A binder for this site on acylphosphatase, from an unclassified Acinetobacter, has to cover a helix and the exposed strand edge beside it. Aromatic and aliphatic side chains lie among charged ones here, so burying the nonpolar surface also means accommodating charges and free backbone groups.

Target sequence: MRYLKLTIQGLVQGVGFRRWFMEQALKLHLTGYVKNMDNGDVEAIIVGTYQDVNDMIKLAMAGPHNSKVKQIFYEDLIDIKERDFDNFQIRQ

The starting design is a 91-residue minibinder: NRLKEKFIERIDEAIEYLEGQEGVDESTIDQLRDIREQVENGEATPEEDNTFKFPFEIELDGELFFGDLILRYNEEDDDVSIAKKVIRPRR

Folding the sequences together gives this model.
Amino acid sequence: MRYLKLTIQGLVQGVGFRRWFMEQALKLHLTGYVKNMDNGDVEAIIVGTYQDVNDMIKLAMAGPHNSKVKQIFYEDLIDIKERDFDNFQIRQ
Amino acid sequence: NRLKEKFIERIDEAIEYLEGQEGVDESTIDQLRDIREQVENGEATPEEDNTFKFPFEIELDGELFFGDLILRYNEEDDDVSIAKKVIRPRR
Repeated sequence: MRYLKLTIQGLVQGVGFRRWFMEQALKLHLTGYVKNMDNGDVEAIIVGTYQDVNDMIKLAMAGPHNSKVKQIFYEDLIDIKERDFDNFQIRQ
Repeated sequence: NRLKEKFIERIDEAIEYLEGQEGVDESTIDQLRDIREQVENGEATPEEDNTFKFPFEIELDGELFFGDLILRYNEEDDDVSIAKKVIRPRR
């Protein structure tokens, strides 16, 4: 299983991004969370197969209709030992 | 050169991790090996204190994207992070 942290930058808050992101993640059988950050970014943790995680990155670059994603930073979390996710959540 | 060793250790951890994943393209691992060599040999120069940034080809679902691989030493954690930055090209 691959654990990935994403930081998504652009016009990504107030445009339905988190709901849309969760819907795509559930279709790809991913667990984790997505949340708005105070600086205007969206942060997510996604967990799944290597290919499903790659598919989610590609989807996130497009985003929902009213968004404009400029760039995504992502990092593979290699030493995740205590982060078990059994669902996908929108966090506040 | 303790900082160099920390960067190399983190790159080696990333390569080992990716070699254990199914479906990883060889280009991703090959690029990390090239970057490792540049850091080891002192051929790379950090843009800021303790941060390296390398051009990096990213393959997603069979499509190529251009971005950066970013290595950053975090003094708070005494550890190195590896992140990739991807920008959607518009045509």

All structures and binding changes described here are computed from predicted interfaces, and none is measured. Each variant makes one substitution in the running best and is compared with it.

## Variant 1: E22L

In terms of predicted binding, E22L is a large step backward from the starting design. Glutamate and leucine alike only graze target Y50 from this binder loop, so the added nonpolar surface finds little to cover. Elsewhere, binder D61 gains contact with target K58, while binder F65 leaves K58 and binder V86 loses its packing against target I72.

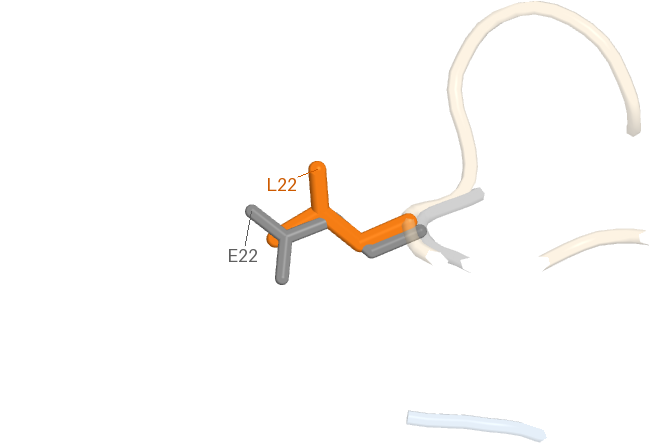
E22L, with no target residue near enough to draw; close-ups show the old side chain in gray, the new in orange and any target residues in blue. Dashes in these pictures mark polar contacts in a single prediction; the text counts only contacts that most of the models share.

## Variant 2: F65L

Introduced into the binder's second strand, F65L sharply compromises predicted affinity. The phenylalanine lies against K58 and M61 of the target helix, whereas leucine holds no lasting contact. The binder shifts, and its Y17 trades target D76 and I78 for a hydrogen bond to the backbone of target M1. The ring's reach probably helps set the pose.

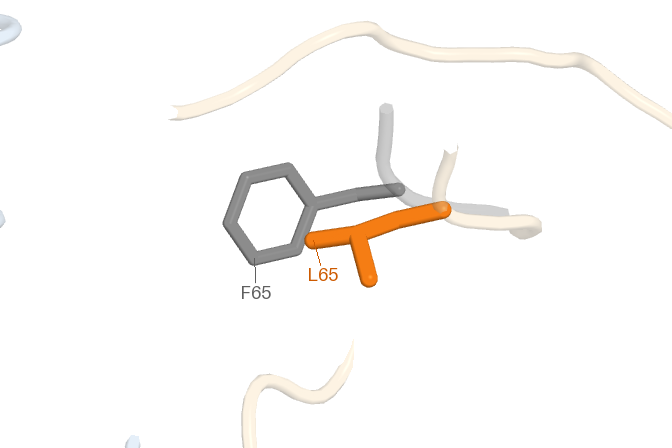
F65L, with the old binder overlaid on the new pose and no target residue in range.

## Variant 3: V24E

The verdict on V24E is an impaired binder in the model. Binder V24, in a loop, rests against target Y50, and glutamate gives up that contact. A carboxylate is likely a poorer partner for the ring than a small nonpolar group, and a new hydrogen bond from binder D61 to target N54 does not make up the loss.

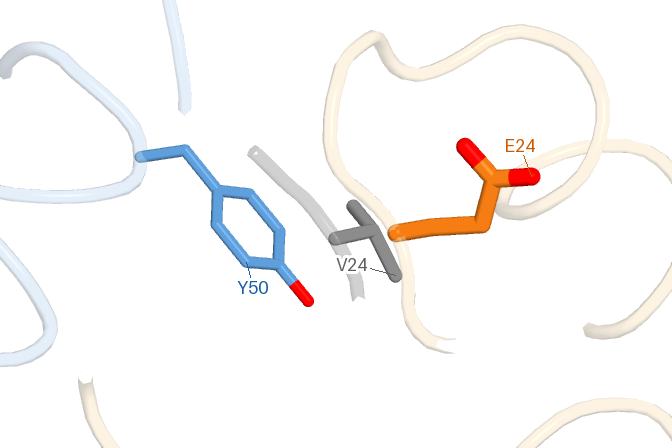
V24E beside target Y50.

## Variant 4: R88Y

R88Y makes a much worse binder by prediction. The arginine, in the binder's terminal loop, only brushes target M61, A62 and K70, yet with tyrosine the complex cannot be placed reliably. A rigid ring may fit badly where a flexible, charged chain can adapt.

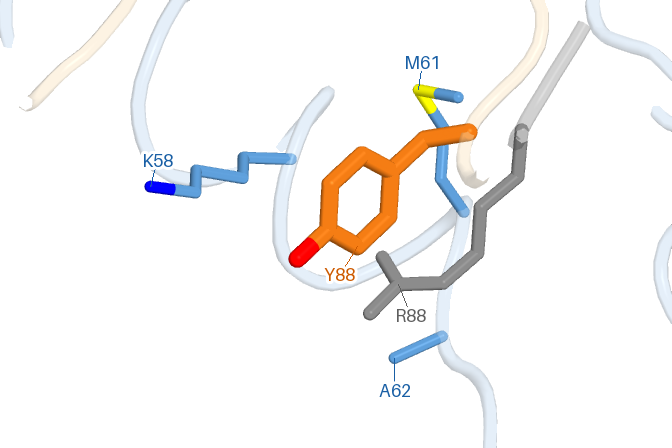
R88Y overlaid on the earlier pose, with target K58, M61 and A62.

## Variant 5: K84M

For modelled binding, K84M falls far behind the running best. Binder K84, on the fourth strand, pairs its backbone with target Y74 and lies against that residue. Methionine could in principle do both, but the binding pose becomes uncertain, which suggests that the lysine's charge matters.

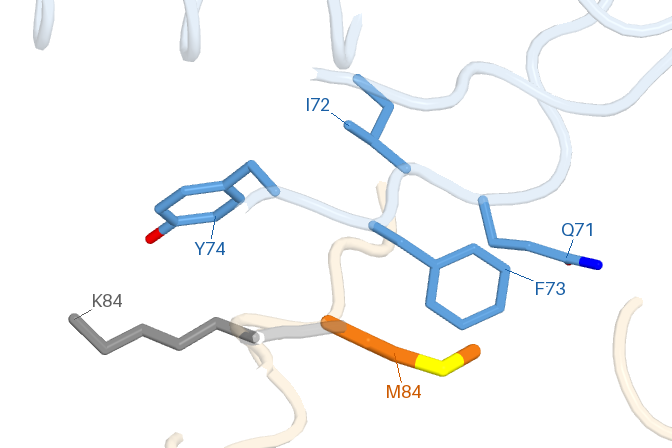
K84M with target Q71, I72, F73 and Y74.

## Variant 6: R10K

With R10K in the binder's first helix, computed affinity drops steeply. Arginine skims target E75, D76 and I78, while lysine skims only I78. Binder L60 also loses target N54 and I57. The longer arginine may serve the acidic patch better, although such light contacts hardly explain the size of the loss.

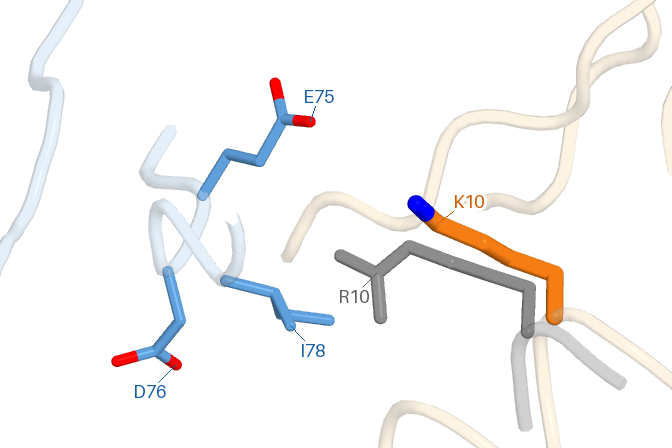
R10K with target E75, D76 and I78.

## Variant 7: I82L

I82L is predicted to be an improved binder, and it becomes the running best. Both isomers, on the binder's fourth strand, make only glancing contact with target E75. Binder E63 stops packing against target K58 but keeps its salt bridge. The contacts do not explain the gain.

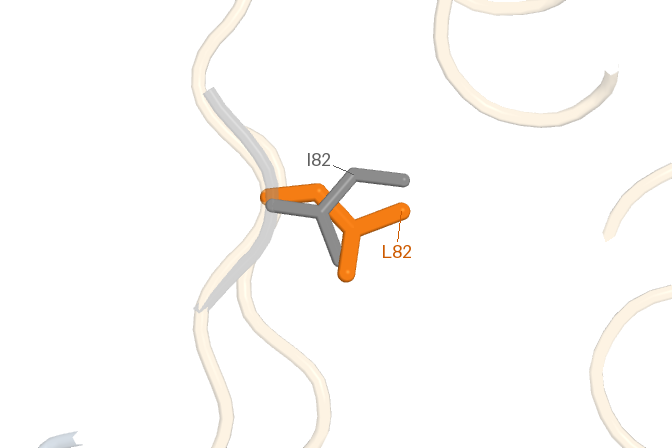
I82L, with no target residue close enough to show.

## Variant 8: K84I

K84I gives much weaker predicted binding. The lysine's backbone pairing and packing with target Y74 give way to a complex with no dependable arrangement. Isoleucine generally suits strands, yet it fails as methionine does, again pointing to a need for the long, positively charged side chain.

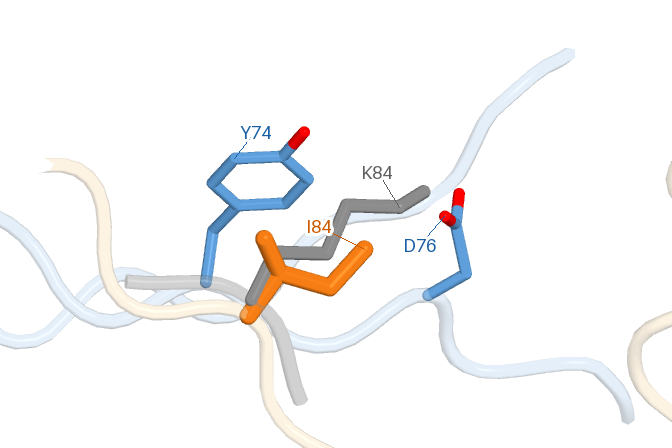
K84I with target Y74 and D76.

## Variant 9: R88K

In the model, R88K is neither a gain nor a loss. Arginine lightly meets target M61, A62, V69 and K70, whereas lysine settles against M61. Unlike tyrosine, it preserves flexibility and charge, which may be enough here. The running best keeps arginine.

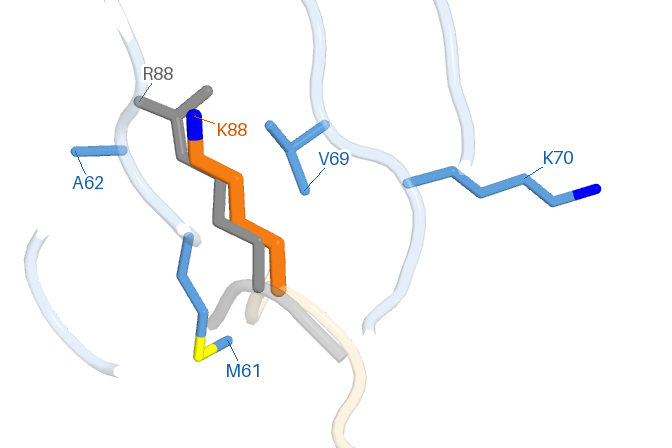
R88K with target M61, A62, V69 and K70.

## Variant 10: T28S

T28S leaves expected affinity essentially conserved. Neither residue, in the binder's second helix, engages the target consistently, so the missing methyl group seems to matter little. Binder E63 regains its packing against target K58, but the substitution is not carried forward.

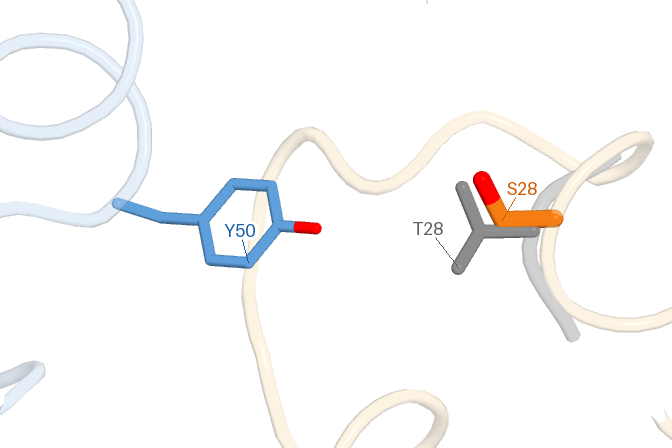
T28S with target Y50.

## Variant 11: Y17K

The computed verdict on Y17K is a severely impaired binder. From the binder's first helix, tyrosine covers target D76 and I78. Lysine replaces that packing with a hydrogen bond to the backbone of target L77, apparently a poor exchange for a broad ring. Binder K84 also comes near the like charge of target R2.

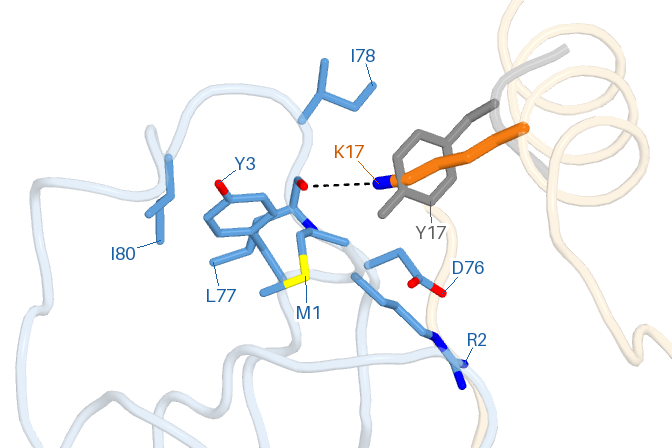
Y17K among target M1, R2, Y3, D76, L77, I78 and I80.

## Variant 12: F65A

F65A yields a far worse predicted binder. Alanine removes the ring that spans target K58 and M61, and the model finds no convincing way to seat the binder. Together with F65L, this suggests that a smaller nonpolar group cannot fill the space.

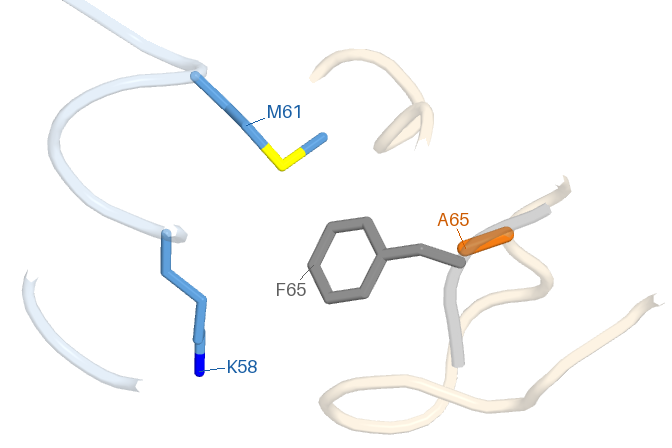
F65A overlaid on the earlier pose, with target K58 and M61.

## Variant 13: E63L

As far as predicted binding goes, E63L is a major setback. Binder E63, on the second strand, forms a salt bridge with target K58. Leucine cannot pair with that charge, and the pose is no longer well defined. The ion pair probably helps locate the binder on the helix.

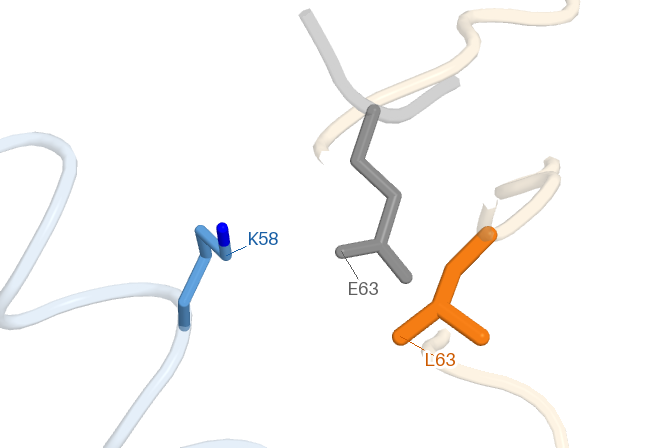
E63L overlaid on the earlier pose, with target K58.

## Variant 14: Y17Q

Y17Q heavily compromises modelled affinity. Where tyrosine covers target D76 and I78, glutamine merely grazes D76 and L77. Binder D61 and E63 gain contact with target K58 without rescuing the design. Both a neutral and a charged replacement fail, so the missing aromatic surface is the likely cause.

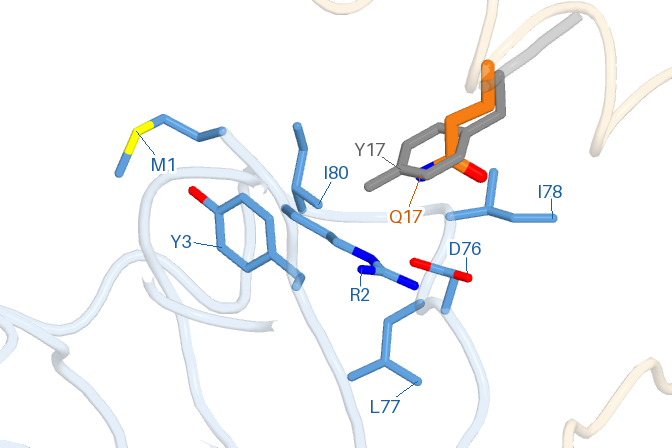
Y17Q among target M1, R2, Y3, D76, L77, I78 and I80.

## Variant 15: V86L

V86L is an improved binder by prediction and joins I82L in the running best. On the binder's fourth strand, valine contacts target M61, I72 and Y74. Leucine gives up packing against I72 but keeps the backbone hydrogen bond to it, along with the M61 and Y74 contacts.

Binder D61 meanwhile moves away from the like charge of target D55 and engages target K58 through packing, a salt bridge and a backbone hydrogen bond. The longer side chain may seat the binder better between helix and strand.

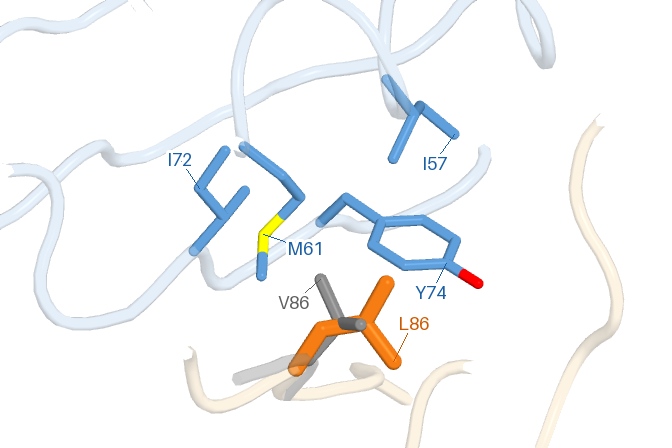
V86L with target I57, M61, I72 and Y74.

## Variant 16: S81L

S81L produces a much poorer binder in the model. Serine and leucine, on the binder's fourth strand, both have only marginal contact with target E75. Farther off, binder Q21 loses target Y50, and binder R88 loses a backbone hydrogen bond to target K70. The added bulk may disturb how the binder sits.

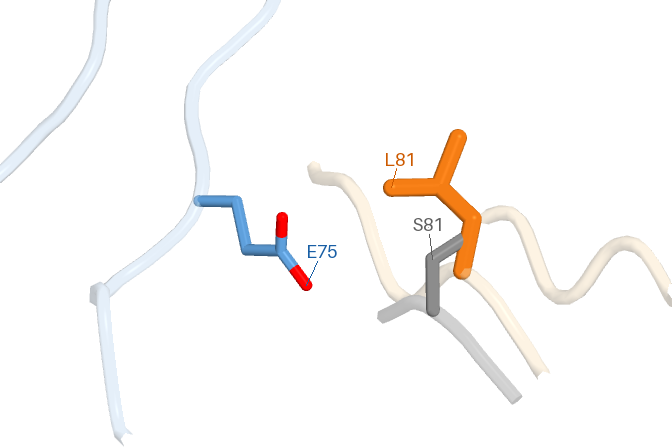
S81L beside target E75.

## Variant 17: R88K

Made this time alongside V86L, R88K again leaves predicted binding about level. Both residues lie against target M61 and K70 and pair with the K70 backbone. Lysine adds a hydrogen bond to the M61 backbone, with no clear benefit, and arginine stays.

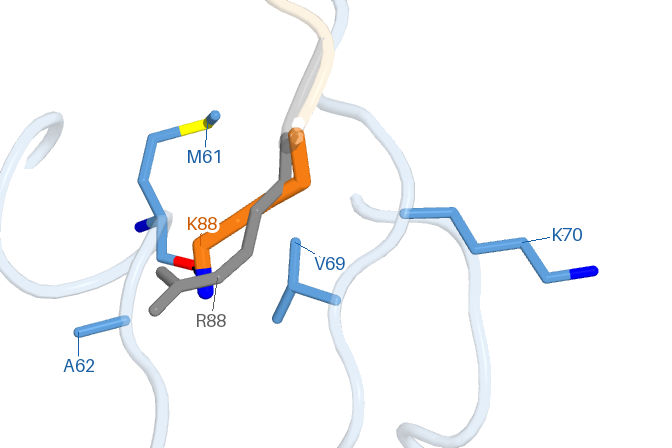
R88K with target M61, A62, V69 and K70.

## Variant 18: D61A

With D61A, computed affinity is roughly unchanged. This binder loop residue loses its salt bridge to target K58, but alanine keeps the packing and backbone hydrogen bond. The charge seems dispensable, perhaps because binder E63 already pairs with K58. The running best retains aspartate.

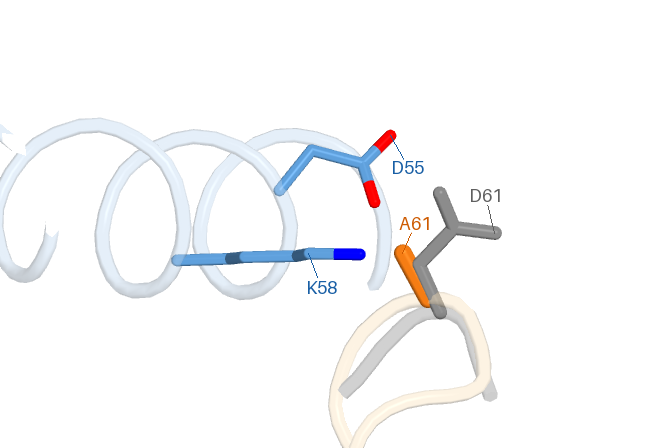
D61A with target D55 and K58.

## Variant 19: L60H

The model rates L60H a greatly impaired binder. From the binder's first strand, leucine nestles against target N54, I57 and K58, while histidine contacts only N54. Neighboring binder D61 loses its packing and backbone hydrogen bond with K58. A flat, polar ring probably fits poorly where leucine meets I57.

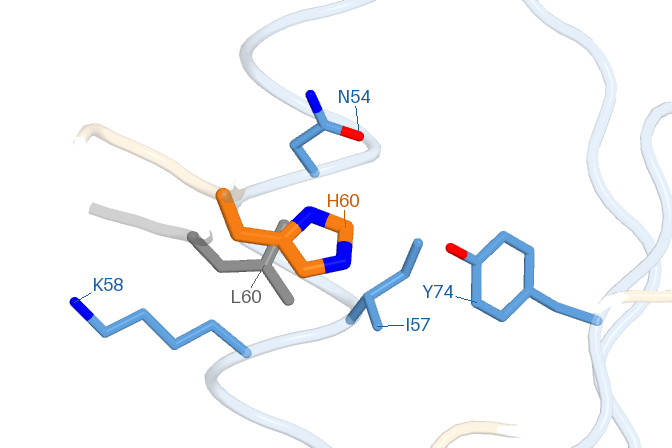
L60H with target N54, I57, K58 and Y74.

## What the target asks of a binder

The best design overall carries I82L and V86L. Its interface is confidently modelled, and it is predicted to bind far better than the start.

Final sequence: NRLKEKFIERIDEAIEYLEGQEGVDESTIDQLRDIREQVENGEATPEEDNTFKFPFEIELDGELFFGDLILRYNEEDDDVSLAKKLIRPRR

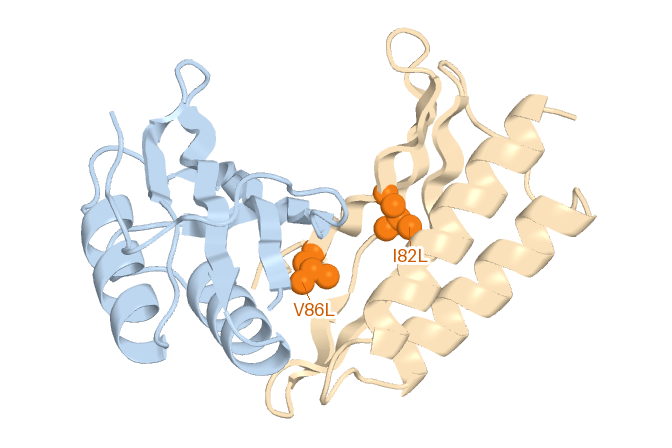
The final complex, with the target in pale blue, the binder in pale orange and the substituted side chains as orange spheres.

Along the target helix, the predictions favor leucine at binder position 60 against N54, I57 and K58, phenylalanine at 65 across K58 and M61, and glutamate at 63 to pair with K58. The charge on binder D61 appears optional. Target Y50 is covered by binder L18, Q21 and V24, and the last fares better as valine than as glutamate.

Along the target's strand edge, they favor backbone pairing from binder positions 84, 86 and 88 to Y74, I72 and K70. Position 84 prefers lysine, which forms a salt bridge with target D76 in the final design. Position 86 prefers leucine to valine, and 88 accepts arginine or lysine. At the far end, binder Y17 supplies a ring over target D76 and I78, and arginine outperforms lysine at binder position 10. Leucine is favored at 82 for reasons that remain unclear.

The predictions argue against removing the rings at binder positions 17 and 65, putting histidine at 60, or making 63 or 84 nonpolar. They also discourage leucine at 22 or 81 and tyrosine at 88, where lightly contacting positions prove costly to change in these ways.